Scientist: The target is a nucleotidyltransferase domain-containing protein from an unclassified Streptomyces: MIRNVRIPSWLSSLLREAIFDFLGSTHCVEIFFFGSITRTAADQNGDVDILVIYEEGALKLAHAFCSHLRSLTTHPPLDVIALSRQEERETSFVAIVGAKRFWPPP

The starting nanobody, numbered sequentially along the chain, is: QVQLVQSGGGLVQAGGSLRLSCAASVRQDSIYLMGWYRQAPGKQRELVADITSDGSTNYADSGKGRFTISRDNAKNTVYLQMNRLKPEDTAVYYCHAIERNSEGSLAWGQGTQVTVSS

Modelled complex:
């Protein structure tokens, strides 16, 4: 439910810049946060868990984008899970982990 | 992409027990979660249980109280202990893992048949 109020503004800005620099205005991916950052007491020193869901036709772009995300910061590390749309349908991972949408904005 | 090798399974009478195993080819610290889905003929694949790298477990209602998922960190292996098996538990059981920082985060094992006879 509540999205941007739970993550630090520096992280939100970093990710938005990466999205615009790398993806432009395309809507071939969705980005979610999950794990500890989505709970009531986020740990600034903990890893940041990011889920990228990509459309099947965007495989190469999505993989390159995920590699880019992993390189943005080491403190905290960005741990990226990448699933195709079909893989998300097979697993219902968003629902299982209670992931919160970051991109596109709700 | 992580490789998953399953073992266990087979034929057992109702009320019996089986233990399924799933070994991963990568260190466990790269894996976010591992677990089990099952698929009976003519049905959709459904979650059975999963366990995250920090030890948190999640169980579907169908096996809650009868099934236990556990992991052996030294062997990068998860186990599904299935007790008081019912004919309704008959299915192909698939191990799965979701790996962090991989181009192919999701991996599935080869599947193992579990058959529970009355």
């Amino acid at each position: 439910m509540i999205r941007n109020v739970r993550i630090p503004s520096w992280l939100s800005s970093l990710l938005r810049e990466a999205i615009f620099d790398f993806l432009g205005s395309t809507h071939c991916v969705e980005i979610f946060f999950f794990g500890s950052i989505t709970r009531t007491a986020a740990d600034q020193n903990g890893d940041v868990d990011i889920l990228v869901i990509y459309e099947e036709g965007a495989l190469k772009l999505a993989h390159a984008f995920c590699s880019h995300l992993r390189s943005l910061t080491t403190h905290p590390p960005l741990d990226v899970i990448a699933l195709s749309r079909q893989e998300e349908r097979e697993t219902s991972f968003v629902a299982i982990v209670g992931a919160k949408r970051f991109w596109p904005p709700p | 992409q992580v490789q998953l090798v399953q073992s266990g399974g087979g034929l057992v009478q109702a009320g019996g027990s089986l233990r399924l195993s799933c070994a991963a080819s990568v260190r466990q610290d790269s894996i976010y979660l591992m677990g089990w889905y099952r698929q009976a003929p003519g049905k959709q694949r459904e979650l059975v249980a999963d366990i995250t790298s920090d030890g948190s477990t999640n169980y579907a209602d169908s096996g809650k109280g009868r099934f236990t998922i556990s992991r052996d960190n030294a062997k990068n292996t998860v186990y599904l202990q299935m007790n008081r098996l019912k004919p309704e538990d008959t299915a192909v059981y698939y191990c799965h893992a979701i790996e962090r920082n991989s181009e192919g985060s999701l991996a599935w094992g080869q599947g193992t048949q579990v058959t529970v006879s009355s």

Colleague: All structures and binding changes here are computed predictions, not measurements.

Scientist: How would you classify the nanobody substitution serine 102 to tryptophan?

Colleague: Strongly affinity-reducing, by prediction. Ser102, in the CDR3 loop, has no steady target contact, and the variant cannot be placed reliably. A bulky ring may crowd the loop.

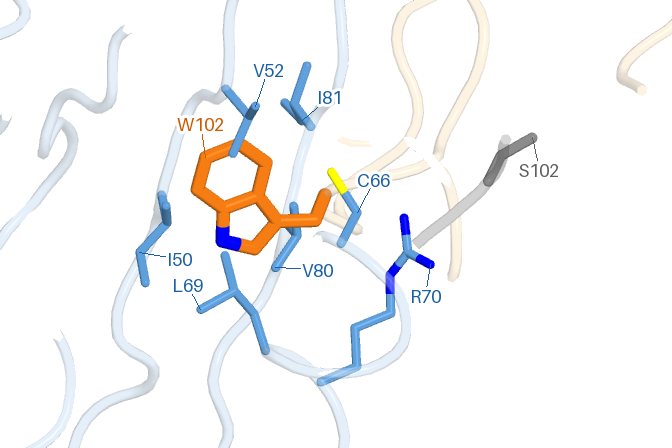
Serine 102 to tryptophan near target Cys66, Arg70 and Val80, with the old side chain gray, the new orange and target residues blue. Only one of the repeated predictions is pictured each time, with dashes for its possible hydrogen bonds; the text follows the consensus of the predictions, so the two can differ.

Scientist: What do leucine 33 to threonine and isoleucine 98 to aspartate do to complex formation?

Colleague: It is predicted to be heavily disfavoured. Leu33 in CDR1 and Ile98 in CDR3 both rest against target Phe93, and Ile98 also meets target Ile81. No dependable pose remains. Polar groups probably suit this hydrophobic patch poorly, though the two effects are inseparable.

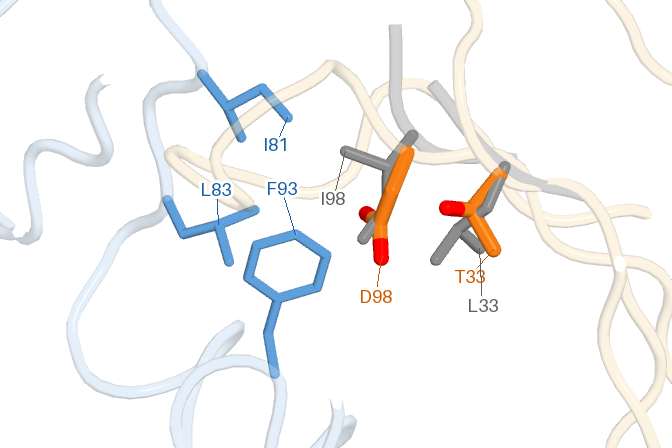
Leucine 33 to threonine and isoleucine 98 to aspartate, with target Ile81 and Phe93.

Scientist: Does combining tyrosine 32 to valine, asparagine 101 to aspartate and glutamate 103 to glycine outperform the incumbent, our best design so far?

Colleague: No, it is predicted to underperform badly, with its placement uncertain. Tyr32 covers target Phe34, Ile81, Phe93 and Val97, Asn101 hydrogen-bonds to target Asp79 and Val80, and Glu103 contacts target His63. Valine may cover too little, and aspartate may repel Asp79.

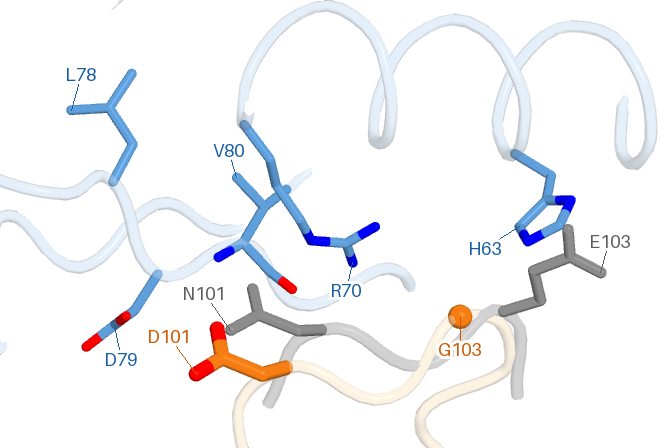
Asparagine 101 to aspartate and glutamate 103 to glycine, with target His63, Asp79 and Val80.

Scientist: Could leucine 33 to tyrosine, serine 102 to leucine and serine 105 to proline weaken the interaction?

Colleague: Yes, severely in the model, which finds no trustworthy pose. Ser105 hydrogen-bonds to the backbone of target Ala82, and proline lacks a donor. The added bulk at 33 and 102 could also matter.

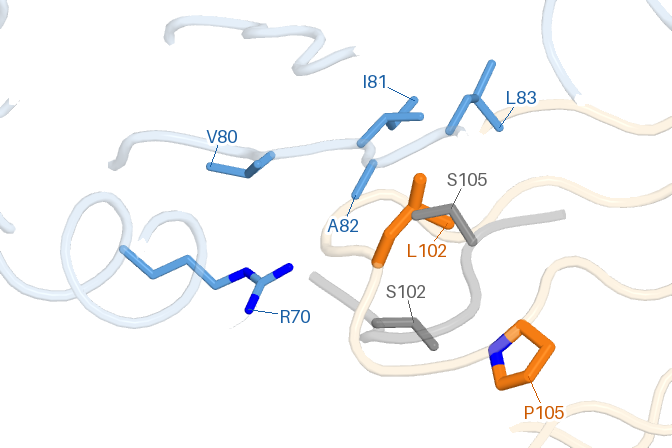
Serine 102 to leucine and serine 105 to proline, with target Val80, Ile81 and Ala82.

Scientist: Is leucine 33 to isoleucine enhancing, reducing or neutral?

Colleague: It is predicted to enhance affinity and becomes the incumbent. Ile33 keeps the contact with target Phe93. Nanobody Arg100 gains contact with target Ile81, while framework Trp108 loses target Thr91. Branching closer to the backbone may adjust the fit while preserving size and hydrophobicity.

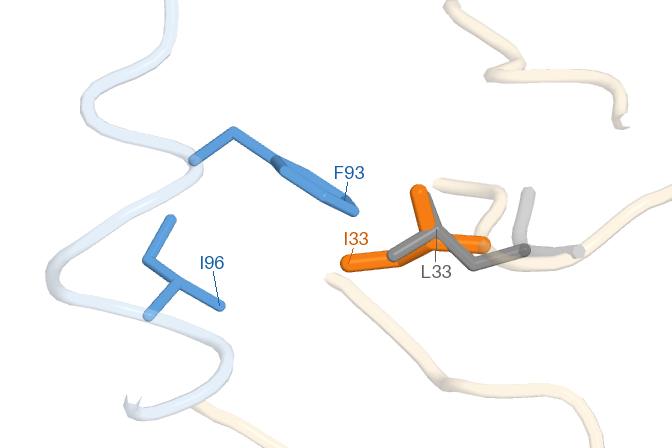
Leucine 33 to isoleucine, with target Phe93 and Ile96.

Scientist: Predict complex formation with asparagine 101 to phenylalanine, serine 105 to glutamate and leucine 106 to glutamate.

Colleague: It should be strongly disfavoured, and no convincing pose emerges. Phenylalanine cannot make Asn101's side-chain hydrogen bonds, and the hydroxyl at 105 is gone. Leu106 lies against target Glu87 and Thr91, where another negative charge may be repelled.

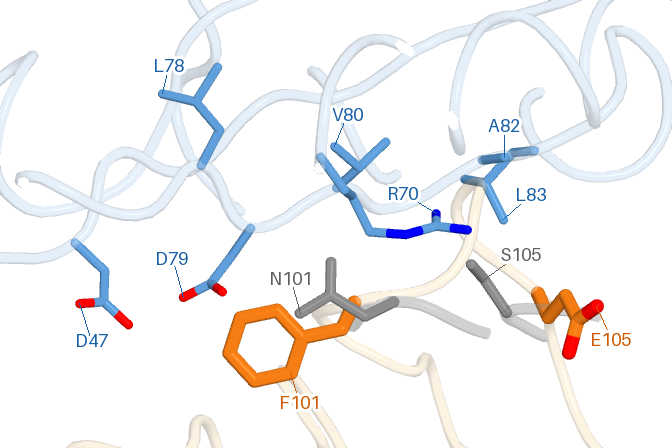
Asparagine 101 to phenylalanine and serine 105 to glutamate, with target Asp79, Val80 and Ala82.

Scientist: Does serine 53 to arginine bind better than the incumbent?

Colleague: No, it is expected to bind far worse, and its position on the target is unresolved. Ser53, in CDR2, has no consistent target contact to lose, so the contacts don't explain this.

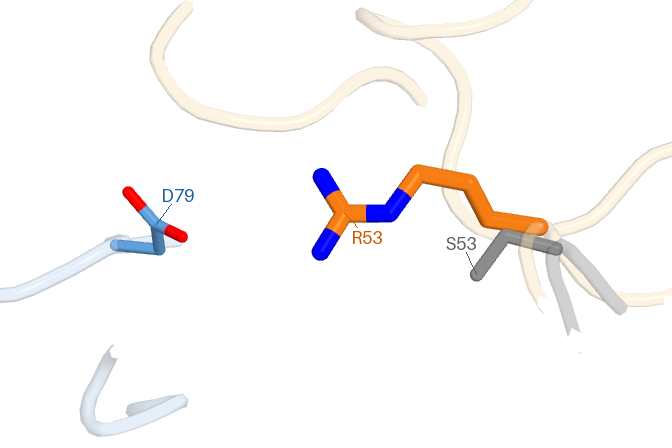
Serine 53 to arginine, with target Asp79.

Scientist: Might asparagine 101 to serine, serine 105 to glycine and leucine 106 to methionine weaken binding?

Colleague: Yes, the predicted loss is large, with no reliable pose. Ser101 may be too short to bridge target Asp79 and Val80, glycine has no hydroxyl for target Ala82, and methionine is more flexible than leucine. This trial cannot apportion blame.

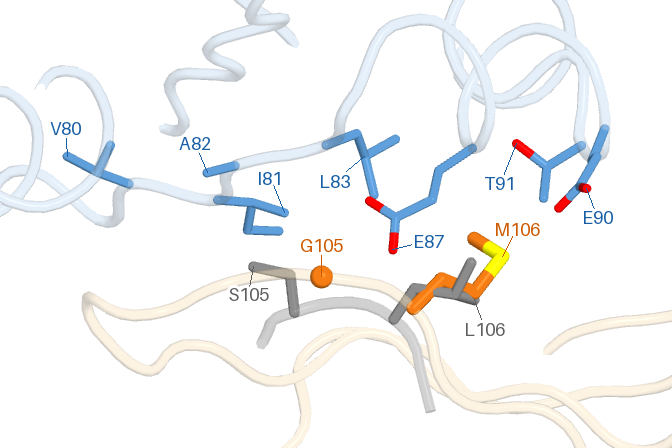
Serine 105 to glycine and leucine 106 to methionine, with target Ala82, Glu87 and Thr91.

Scientist: How does asparagine 101 to lysine classify on its own?

Colleague: As sharply affinity-reducing in the prediction. Lys101 pairs backbone to backbone with target Val80 and now Ala82, but loses the side-chain bonds to Asp79 and Val80 and the contact with target Arg70. Nanobody Tyr32 loses target Val97 and Ile33 loses target Phe93, although Trp108 regains target Thr91. Asparagine's compact amide seems to matter more than a charge complementary to Asp79.

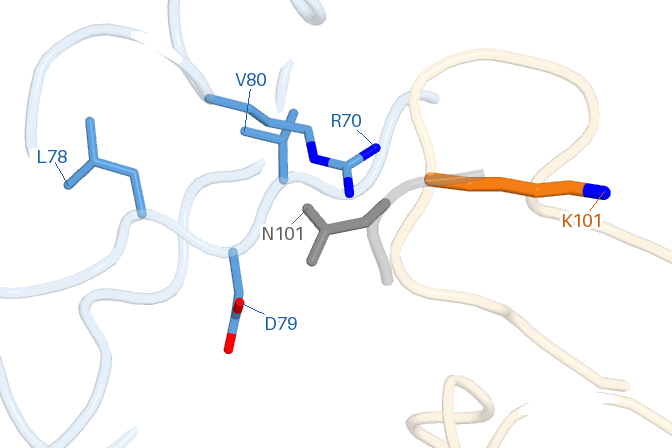
Asparagine 101 to lysine, with target Arg70, Asp79 and Val80.

Scientist: What happens to the complex with arginine 100 to lysine and asparagine 101 to phenylalanine?

Colleague: Its formation is predicted to be greatly disfavoured, leaving the pose in doubt. Arg100 forms a salt bridge with target Asp49 and lies along target Asp79 and Ile81. Lysine keeps the charge without the flat guanidinium, but losing the amide at 101 might alone suffice.

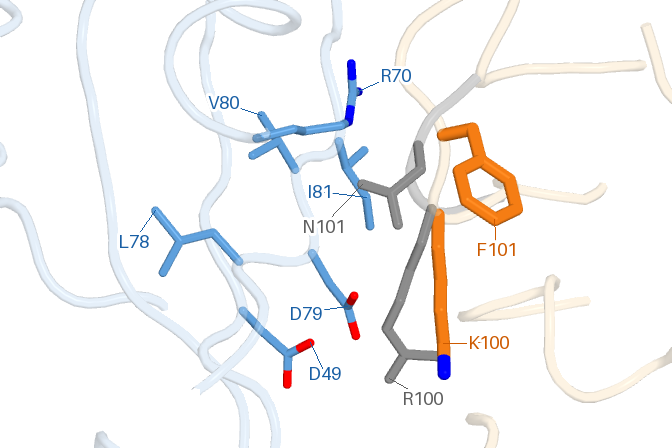
Arginine 100 to lysine and asparagine 101 to phenylalanine, with target Asp49, Asp79 and Val80.

Scientist: Do asparagine 101 to arginine and serine 105 to leucine beat the incumbent?

Colleague: No, computed binding falls far short, and the variant has no dependable placement. Both substitutions put larger side chains where short polar ones bond to the target strand from Asp79 to Ala82, plausibly spoiling that close fit.

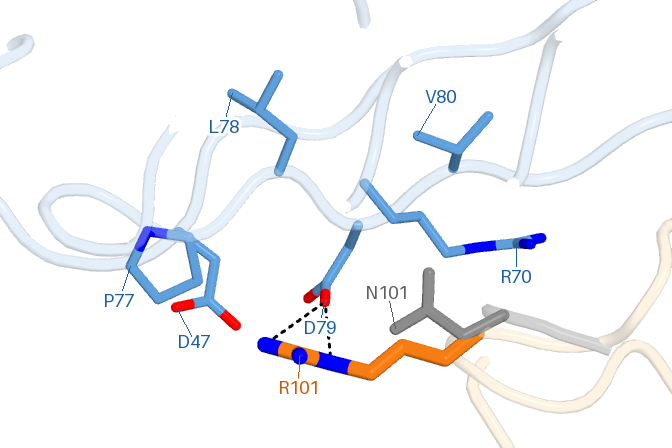
Asparagine 101 to arginine, with target Arg70, Asp79 and Val80.

Scientist: Could threonine 52 to isoleucine and glutamate 103 to proline weaken the interaction?

Colleague: Unlikely; they are predicted to strengthen it, and both carry forward. In CDR2, Thr52 has no steady contact, whereas Ile52 brushes target Ile96 and Val97. Pro103 sits against target His63, which Glu103 only grazes in the preceding design. Either added nonpolar contact could help.

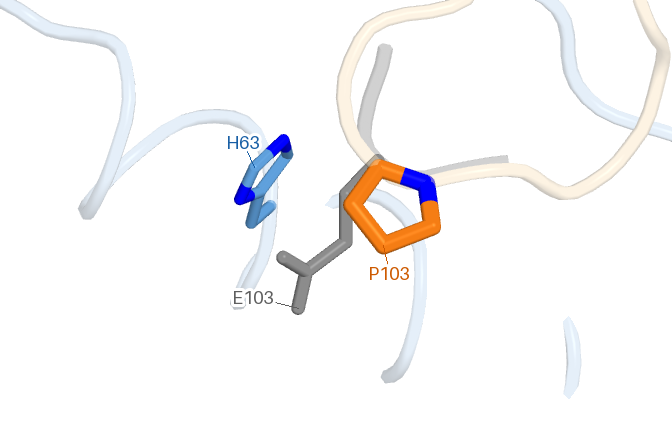
Glutamate 103 to proline, with target His63.

Scientist: Classify glutamine 28 to methionine, glutamate 99 to glutamine and proline 103 to glutamate together.

Colleague: Affinity-enhancing, as modelled, giving a new incumbent. Position 28 in CDR1 has no steady contact either way. Glu99 skims target Val80 and Ile81, and Gln99 only Ile81. The restored Glu103 loosens contact with target His63, while nanobody Ile98 gains target Thr91. Removing a charge at 99 might help, but these contacts single out no cause.

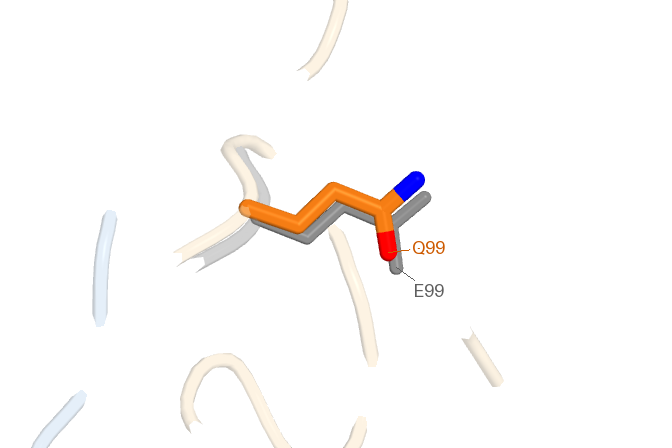
Glutamate 99 to glutamine, with no target residue close enough to draw.

Scientist: How does isoleucine 98 to tryptophan affect complex formation?

Colleague: It is predicted to be strongly disfavoured, with no credible pose. Ile98 nestles against target Ile81, Thr91 and Phe93. Tryptophan is also hydrophobic, but probably too large for that space.

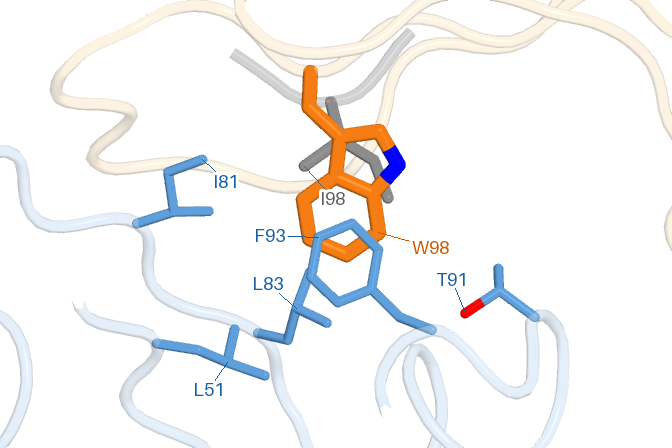
Isoleucine 98 to tryptophan, with target Ile81, Thr91 and Phe93.

Scientist: Do glycine 104 to proline and serine 105 to glycine outperform the incumbent?

Colleague: No, predicted binding is much worse. The faint contact at 104 moves from target His63 to Glu87, and Gly105 merely brushes target Ala82, without the hydrogen bond. Nanobody Ile98 gains target Leu83, but Asn101 no longer lies snugly against target Asp79. The lost bond or a reshaped loop could be responsible.

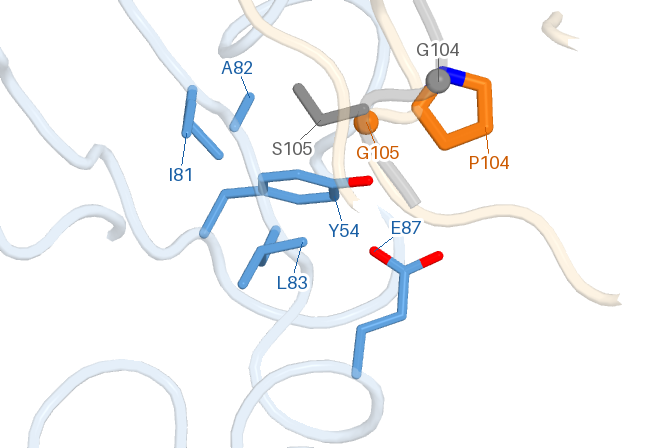
Glycine 104 to proline and serine 105 to glycine, with target Ala82 and Glu87.

Scientist: Could isoleucine 33 to tyrosine weaken binding?

Colleague: Yes, it is expected to weaken it greatly, and the pose becomes unreliable. Ile33 meets target Phe93, where leucine also fits, so a longer aromatic side chain with a polar tip probably lacks room.

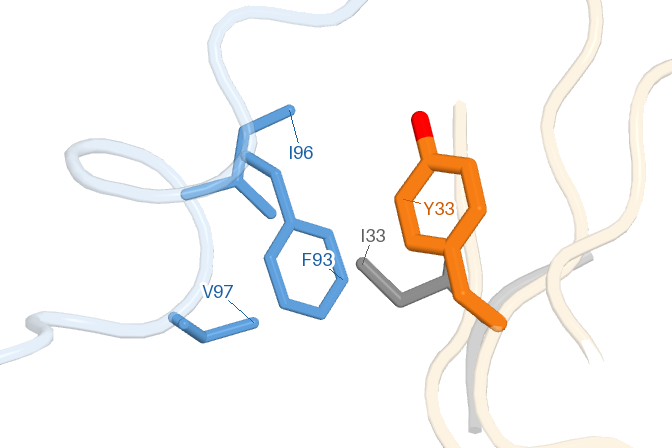
Isoleucine 33 to tyrosine, with target Phe93, Ile96 and Val97.

Scientist: Which design is best overall?

Colleague: The one carrying Met28, Ile33, Ile52 and Gln99, with position 103 back at glutamate: QVQLVQSGGGLVQAGGSLRLSCAASVRMDSIYIMGWYRQAPGKQRELVADIISDGSTNYADSGKGRFTISRDNAKNTVYLQMNRLKPEDTAVYYCHAIQRNSEGSLAWGQGTQVTVSS

Its modelled interface is confident, and it is predicted to bind far better than the start.

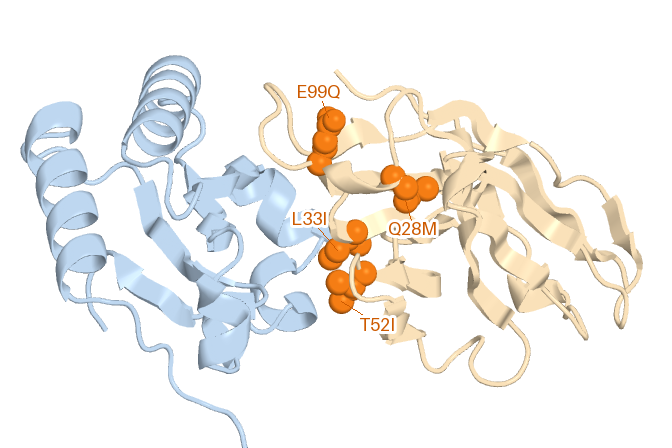
The final complex, with the target pale blue, the nanobody pale orange and side chains differing from the start as orange spheres.

Scientist: What does this target want from a binder?

Colleague: The predictions favour close hydrophobic packing around target Ile81 and Phe93, supplied by aromatic Tyr32 and medium-sized aliphatic Ile33 and Ile98. Beside that, they favour precise polar partners: Arg100 for target Asp49, Asn101 for target Arg70, Asp79 and Val80, and Ser105 for the backbone of target Ala82. Nanobody Leu106 rests against target Glu87 and Thr91, and Tyr37 hydrogen-bonds to Thr91's backbone.

They argue against large aromatics at 33, 98 or 102, arginine at 53, and replacing Asn101. Every variant lacking Ser105 also fares badly, although always alongside other substitutions. The predicted gains come from subtly reshaping position 33 and from combined changes at the edge of the interface.